# Mutating a minibinder against a PRD domain-containing protein

The target was a PRD domain-containing protein from Enterobacterales, possibly represented here by a single domain. Its binding site was mostly helical, with a few loop residues.

Target sequence: METRLKILYDAQVIDSAVYFGMLNVLTRLEQHWQLSIRHSQGEMLITHMANALMRASQGQVIPAIDDEILKEIETTAVFANIREINNDLLSLFTFQVPDYEVGYLLANLYGLHLAQQTAC

Starting minibinder, 88 residues: SEEELKIAREVLKKAEKIVKEIKKEFDTENEAVKLVLELYEELMQVLRDFIEDPKNELYRVNFFNAIGNDVDDAYKSSKKILEVARNK

A model of the two together, with the target as the first chain:
């Protein structure tokens, strides 16, 4: 987790604001939300979020996530909790994250939730 | 769907080729190179899982994230990370 973020920072994939913000994200996920993140699903989530935050800070536009998968997630009982978690994590950053990134972030958090249910 | 499976197979094949090229050119003991290989191996596993069971809810979510931006992000970040490794 932290080693990956450090390498991304040292290679200038992410800047200092994103790097330190993502370290706070790790703390929030584990301590506040009590989620298990120290596995491959968690590594993918932090990598995605770090890249998405860099795109948002630079104003880079990407196509939104496939609407079908987003609708599937939105119909779940846990979706309200997923949105709450996402809002909390994004509140750690001073720049706006556009809606086309939010869909991917919500999908990643949903994947992390699913991994909680199957992890021993 | 059949189109999603076709895309998954094509991207997986490309990723496998890229990994082989990286291992041939770079020192796999380098910490930065290890991260690049981890990023691609994670993506390849996502694609393999989706191909094997495309109805699995986790595999579907991971697949759509991968094709939406994670593959492109891995490619772009890998180039920056490998440039650091070359300059050492």
């Amino acid at each position: 987790m932290e080693t990956r973020l450090k390498i991304l920072y040292d290679a200038q994939v992410i800047d200092s604001a994103v790097y330190f913000g993502m370290l706070n994200v790790l703390t929030r996920l584990e301590q506040h939300w009590q989620l298990s993140i120290r596995h491959s699903q968690g590594e993918m989530l932090i990598t995605h979020m770090a890249n998405a935050l860099m795109r948002a800070s630079q104003g880079q536009v990407i196509p939104a996530i496939d609407d079908e998968i987003l609708k599937e997630i939105e119909t779940t009982a846990v979706f309200a909790n997923i949105r709450e978690i996402n809002n909390d994590l994004l509140s750690l950053f001073t720049f706006q994250v556009p809606d086309y990134e939010v869909g991917y972030l919500l999908a990643n958090l949903y994947g992390l939730h699913l991994a909680q249910q199957t992890a021993c | 769907s059949e189109e999603e499976l076709k895309i998954a197979r094509e991207v997986l094949k490309k990723a496998e080729k890229i990994v082989k090229e990286i291992k041939k050119e770079f020192d796999t003991e380098n910490e930065a190179v290890k991260l690049v290989l981890e990023l691609y191996e994670e993506l390849m596993q996502v694609l393999r899982d989706f191909i094997e069971d495309p109805k699995n809810e986790l595999y579907r979510v991971n697949f759509f994230n991968a094709i939406g931006n994670d593959v492109d992000d891995a490619y772009k970040s890998s180039k920056k990370i490998l440039e650091v490794a070359r300059n050492k």

The binder's helix 2 lay against target Arg4, Ile7 and Met44. Its helix 3 ran from target Leu114, past His48 and Arg55, to Ala11. All structures and outcomes below were computed, not measured in a laboratory.

## Trial 1: E31P and L58K

E31P with L58K left the binder's predicted hold about as it was. In helix 2, proline only grazed target Ile7, where glutamate had packed. In helix 3, lysine kept leucine's contact with target Leu114 but lost Gly111. The starting design remained the running best.

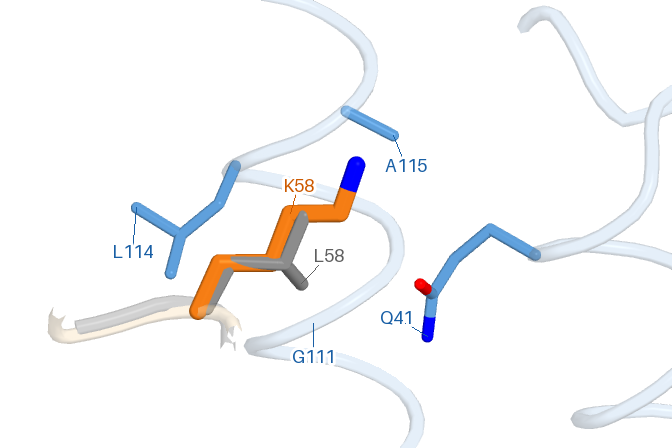
L58K, with the old side chain gray, the new one orange, and target Gln41, Gly111, Leu114 and Ala115 blue. Throughout, dashed lines are the polar contacts of just the one model drawn; the discussion ignores those that don't recur across predictions.

## Trial 2: E42Q and N65I

Together, E42Q and N65I strengthened predicted binding. In helix 2, Gln42 exchanged a salt bridge to target Arg4 for hydrogen bonds to Arg4 and Glu43. In helix 3, Ile65 replaced a hydrogen bond to target Asn108 with packing against Ala107 and Asn108. Removing a charge near an acid or adding nonpolar contact could each have helped. Both mutations were carried forward.

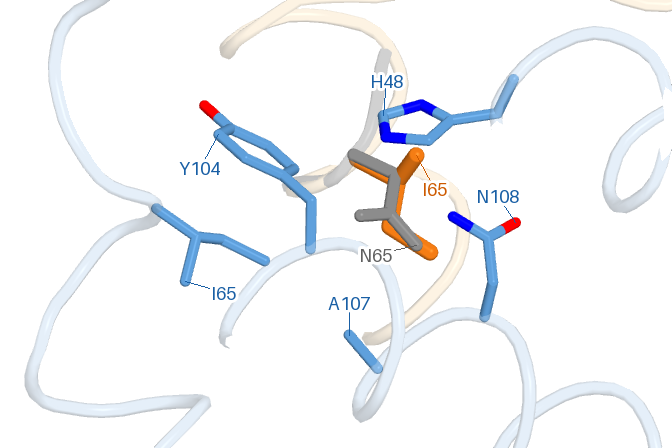
N65I beside target Tyr104, Ala107 and Asn108.

## Trial 3: E57I and F64L

The E57I, F64L variant had a computed affinity similar to the running best and was not kept. In helix 3, Ile57 lost the hydrogen bond to target Tyr110 but reached Glu72, whose salt bridge to binder Arg60 disappeared. Leu64 retained phenylalanine's partners and added target Ile65. New packing may have offset the polar losses.

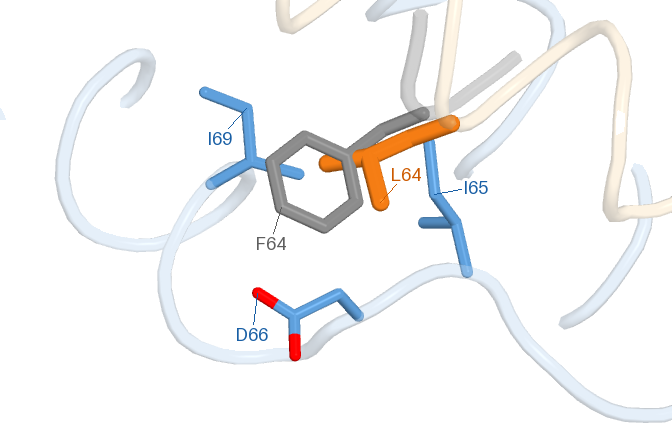
F64L beside target Ile65, Asp66 and Ile69.

## Trial 4: D73Y

The D73Y variant was expected to bind more weakly than the running best. Tyrosine, in helix 3, still lay against target Asn51 and Arg55 but could not replace aspartate's salt bridge to the arginine. Charge apparently mattered more here than bulk.

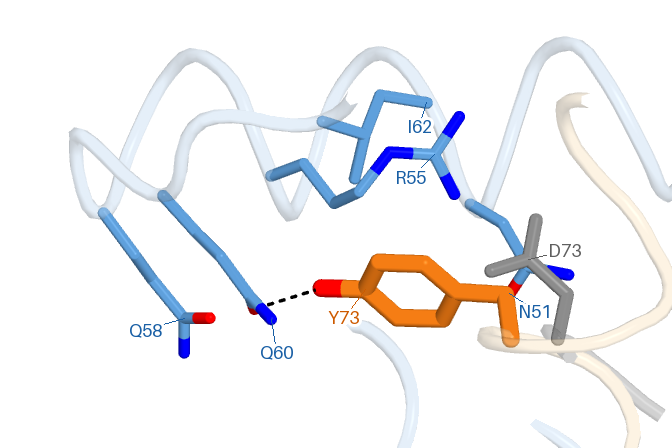
D73Y near target Asn51 and Arg55.

## Trial 5: L58I and R60A

Predicted binding worsened with L58I and R60A. Binder Ile58 kept target Leu114 and Ala115 but lost Gly111. Nearby in helix 3, alanine gave up arginine's packing on target Ile69 and salt bridge to Glu72. Either loss could have been responsible.

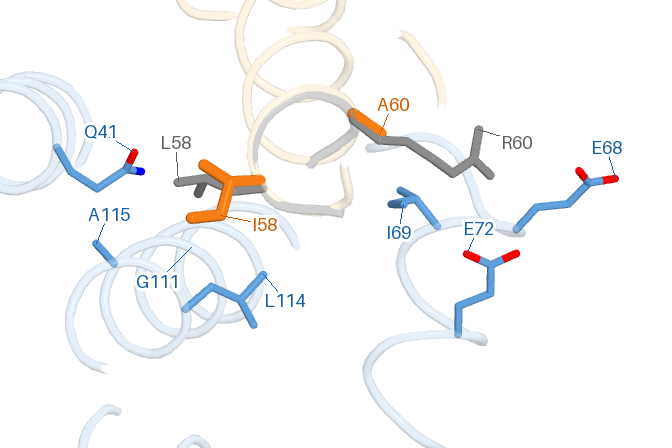
L58I and R60A with target Ile69, Glu72, Gly111 and Leu114.

## Trial 6: A32Y and N69P

A32Y with N69P made the modelled hold tighter. In helix 2, alanine had scarcely reached target Ile7, whereas tyrosine packed against it and hydrogen-bonded to Asp10. In helix 3, Pro69 kept asparagine's contacts with target His48 and Tyr104 and added Ile62. Both rings plausibly covered more target surface, although proline often strains a helix. The pair entered the running best.

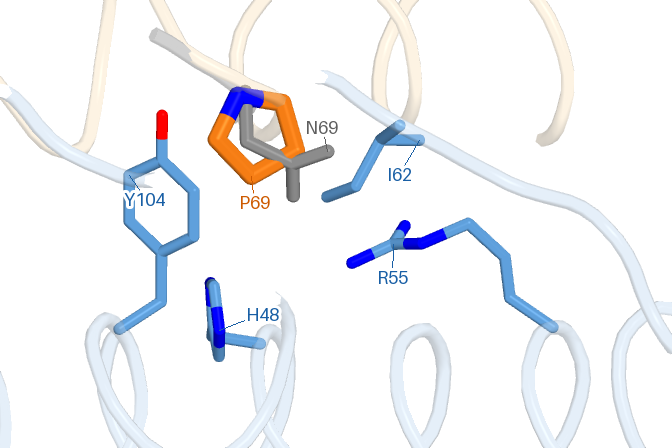
N69P among target His48, Arg55, Ile62 and Tyr104.

## Trial 7: F64H and P69A

For the F64H, P69A variant, predicted affinity was similar, and neither mutation was kept. Binder His64 retained target Asp66 and Ile69 and added the target's Ile65. Binder Ala69 lost target His48 and Ile62, while the backbone of binder Gly68 gained a hydrogen bond to target Tyr104, perhaps in compensation.

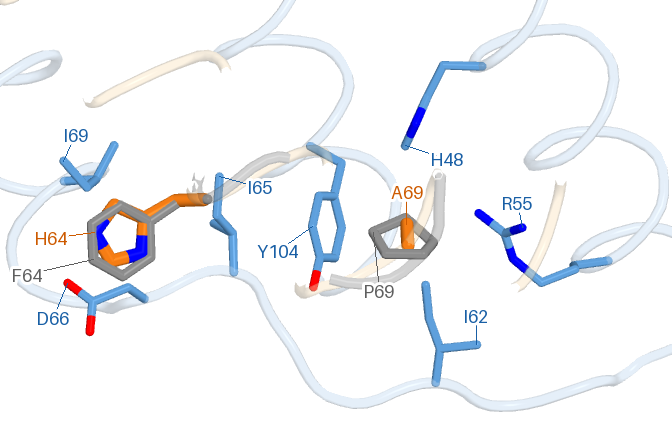
F64H and P69A with target His48, Ile62, Asp66, Ile69 and Tyr104.

## Trial 8: F64H

With F64H alone, the binder was expected to bind about as tightly as the running best, which stood. Histidine, like phenylalanine, rested on target Asp66 and Ile69. Read alongside trial 7, this suggested that alanine could stand in for binder Pro69.

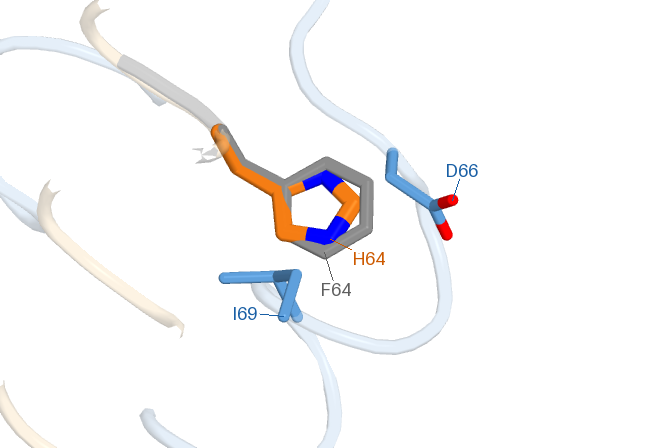
F64H beside target Asp66 and Ile69.

## Trial 9: I65Q and K80W

Computed binding worsened with I65Q and K80W. Binder Gln65 hydrogen-bonded to the backbone of target Tyr104 but lost Ala107. Farther along helix 3, tryptophan merely brushed target Val13, against which lysine had rested. Poorer packing at either position may have outweighed the new bond.

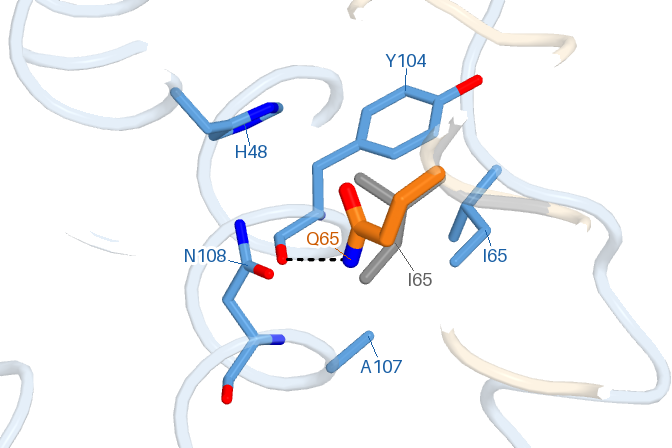
I65Q near target Tyr104, Ala107 and Asn108.

## Trial 10: F64R and K80L

F64R with K80L left the predicted hold much as it was. Binder Arg64 added a salt bridge to target Asp66, and Leu80 preserved the contact with target Val13. Salt bridges can yield little because both charges must shed water. Neither mutation was retained.

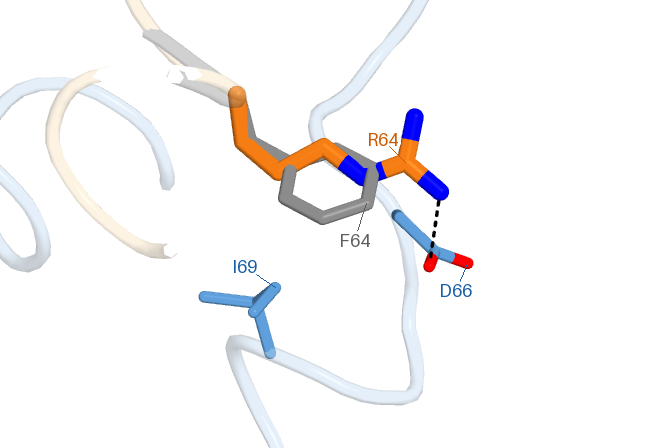
F64R beside target Asp66 and Ile69.

## Trial 11: V46T and D73N

V46T and D73N together weakened modelled binding. In helix 2, the more polar threonine nearly lost valine's contact with target Met44. Binder Asn73 offered target Arg55 a hydrogen bond in place of a salt bridge. This fitted the preference for charge inferred in trial 4, though V46T may have contributed.

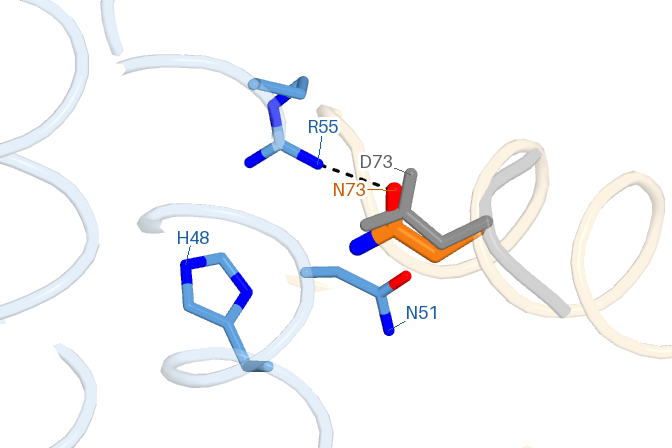
D73N with target His48, Asn51 and Arg55.

## Trial 12: V61W and N62Q

The V61W, N62Q variant had far lower predicted affinity than the running best. In helix 3, valine had sat against target Ala107 and Tyr110; tryptophan also reached Ile69, Glu72, Ile73 and Leu114. Gln62 preserved the hydrogen bond to target Gln41. Binder Arg60 and Phe64 both lost contacts, suggesting crowding by the large ring, although its effect was not isolated.

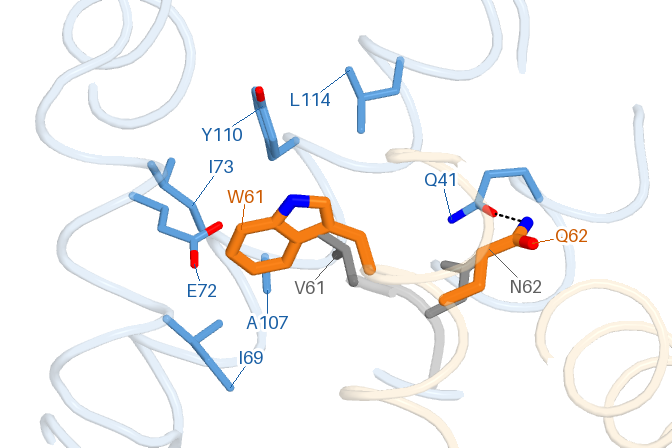
V61W and N62Q among target Gln41, Ile69, Ala107 and Tyr110.

## Trial 13: Q42Y and L58Q

The Q42Y, L58Q variant was expected to bind more weakly. Binder Tyr42 traded hydrogen bonds with target Arg4 and Glu43 for bonding to Gln41, and binder Val46 lost target Met44. Gln58 lost target Gly111 and Ala115, a nonpolar patch that probably suited leucine better.

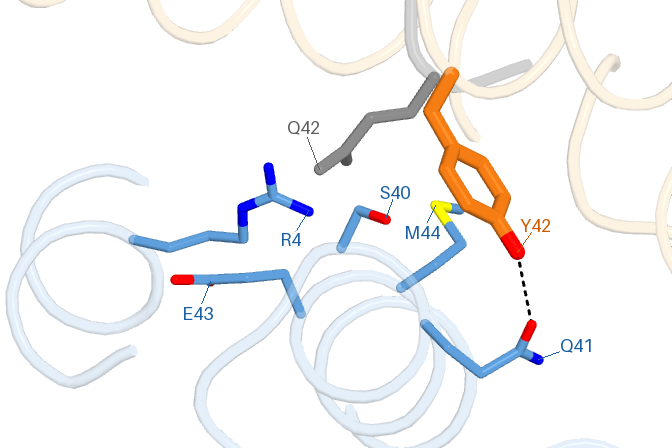
Q42Y near target Arg4, Gln41, Glu43 and Met44.

## Trial 14: L35M and I81T

Predicted binding held steady with L35M and I81T, which were not kept. In helix 2, methionine added target Leu8 to leucine's partners, Arg4 and Ile7. In helix 3, threonine only skimmed target Ile7 and Ala11, where isoleucine had packed. Gain and loss may have cancelled.

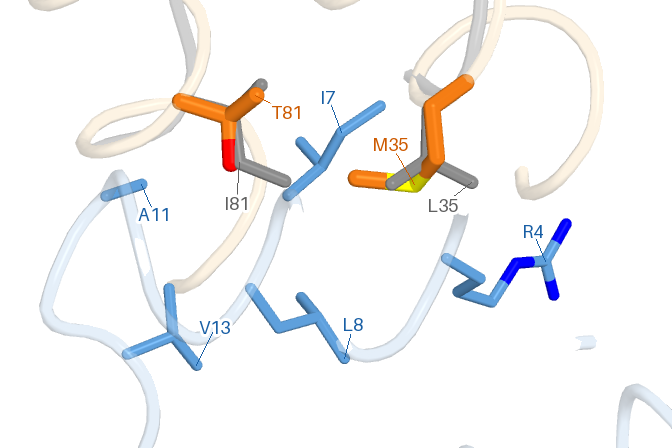
L35M and I81T with target Arg4, Ile7, Leu8 and Ala11.

## Trial 15: I81V

I81V left the computed hold about the same, so isoleucine stayed. Valine still reached target Ile7 and Ala11, suggesting that a smaller nonpolar side chain sufficed.

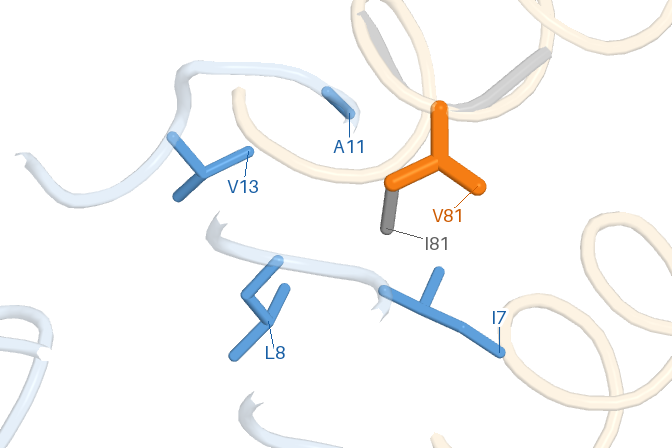
I81V beside target Ile7 and Ala11.

## Trial 16: K88Q

K88Q strengthened predicted binding and was carried forward. It removed a positive charge from the binder's last residue, in a loop. Neither side chain touched the target consistently, so the contacts did not explain the result.

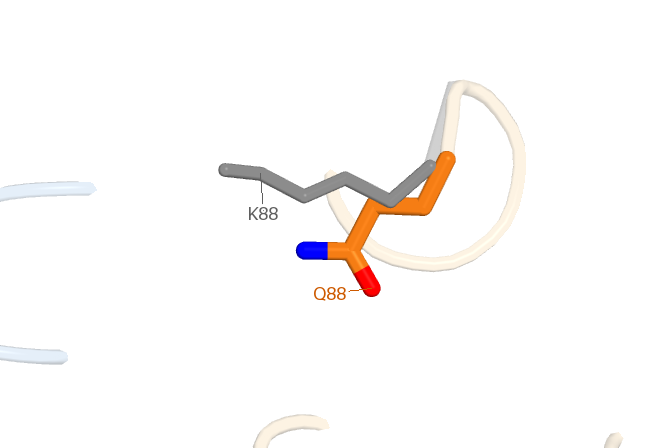
K88Q, with no target residue close enough to be drawn.

## Trial 17: F64H and S77A

The F64H, S77A variant had a modelled affinity similar to the running best and was set aside. Binder His64 again met target Asp66 and Ile69. In helix 3, alanine lay against target Val13 as serine had, so the hydroxyl seemed dispensable.

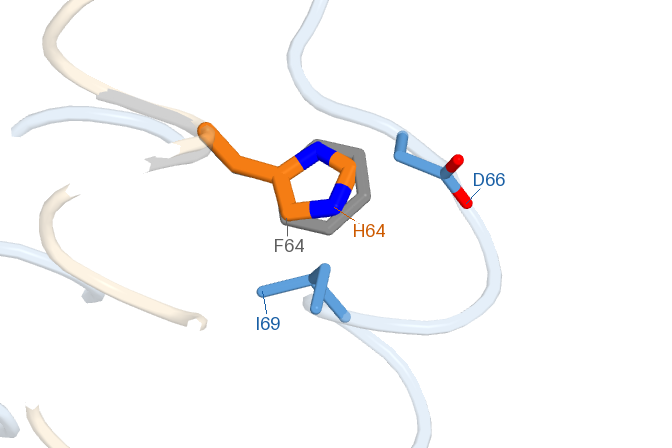
F64H with target Asp66 and Ile69.

## Trial 18: D70E and I81Q

The D70E, I81Q variant was expected to bind more weakly. In helix 3, the longer Glu70 kept the hydrogen bond to target His48, but Gln81 made only glancing contact with target Ile7 and Ala11. Binder Tyr32 also lost its hydrogen bond to target Asp10. An amide may have suited that nonpolar patch poorly, though D70E could have shared the cost.

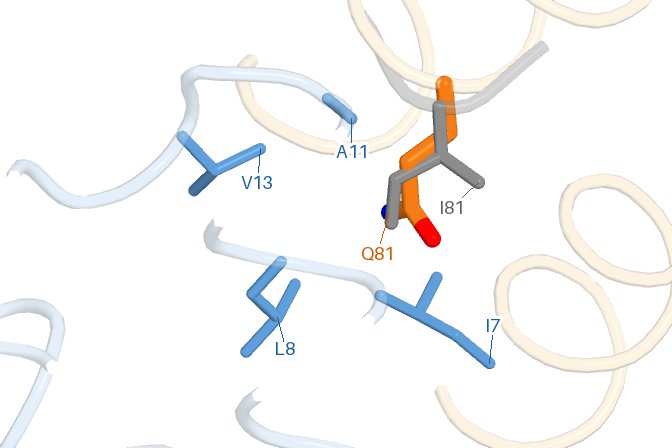
I81Q near target Ile7, Leu8, Ala11 and Val13.

## The design with A32Y, E42Q, N65I, N69P and K88Q

The overall best design came from trial 16. It was predicted to bind far better than the start, and its interface was modelled with confidence.

Final sequence: SEEELKIAREVLKKAEKIVKEIKKEFDTENEYVKLVLELYEQLMQVLRDFIEDPKNELYRVNFFIAIGPDVDDAYKSSKKILEVARNQ

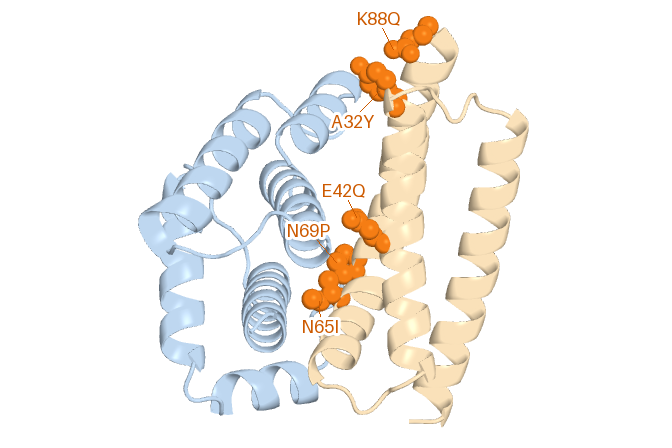
The final complex, with the target pale blue, the binder pale orange, and side chains that differ from the start as orange spheres.

## What this target wants from a binder

Along binder helix 3, the predictions favored compact nonpolar side chains: Leu58 against target Gly111 and Leu114, Val61 and Ile65 around target Ala107, proline or alanine at 69 against target Tyr104, and isoleucine or valine at 81 against target Ile7 and Ala11. They also favored a negative charge at binder position 73, facing target Arg55. The best design kept binder Arg60 paired with target Glu72, and binder Asp70 with target His48.

On helix 2, the favored combination set Tyr32 against target Ile7 and Asp10, neutral Gln42 beside target Arg4 and Glu43, and Val46 on target Met44. Elsewhere, binder position 64 tolerated varied chemistry, and Gln88 was preferred to lysine without an evident contact.

The predictions disfavored losing the binder's charge at 73. They also disfavored variants with tryptophan at 61 or 80, or glutamine at 58, 65 or 81, although these, like most of the favorable mutations, were tested only in pairs.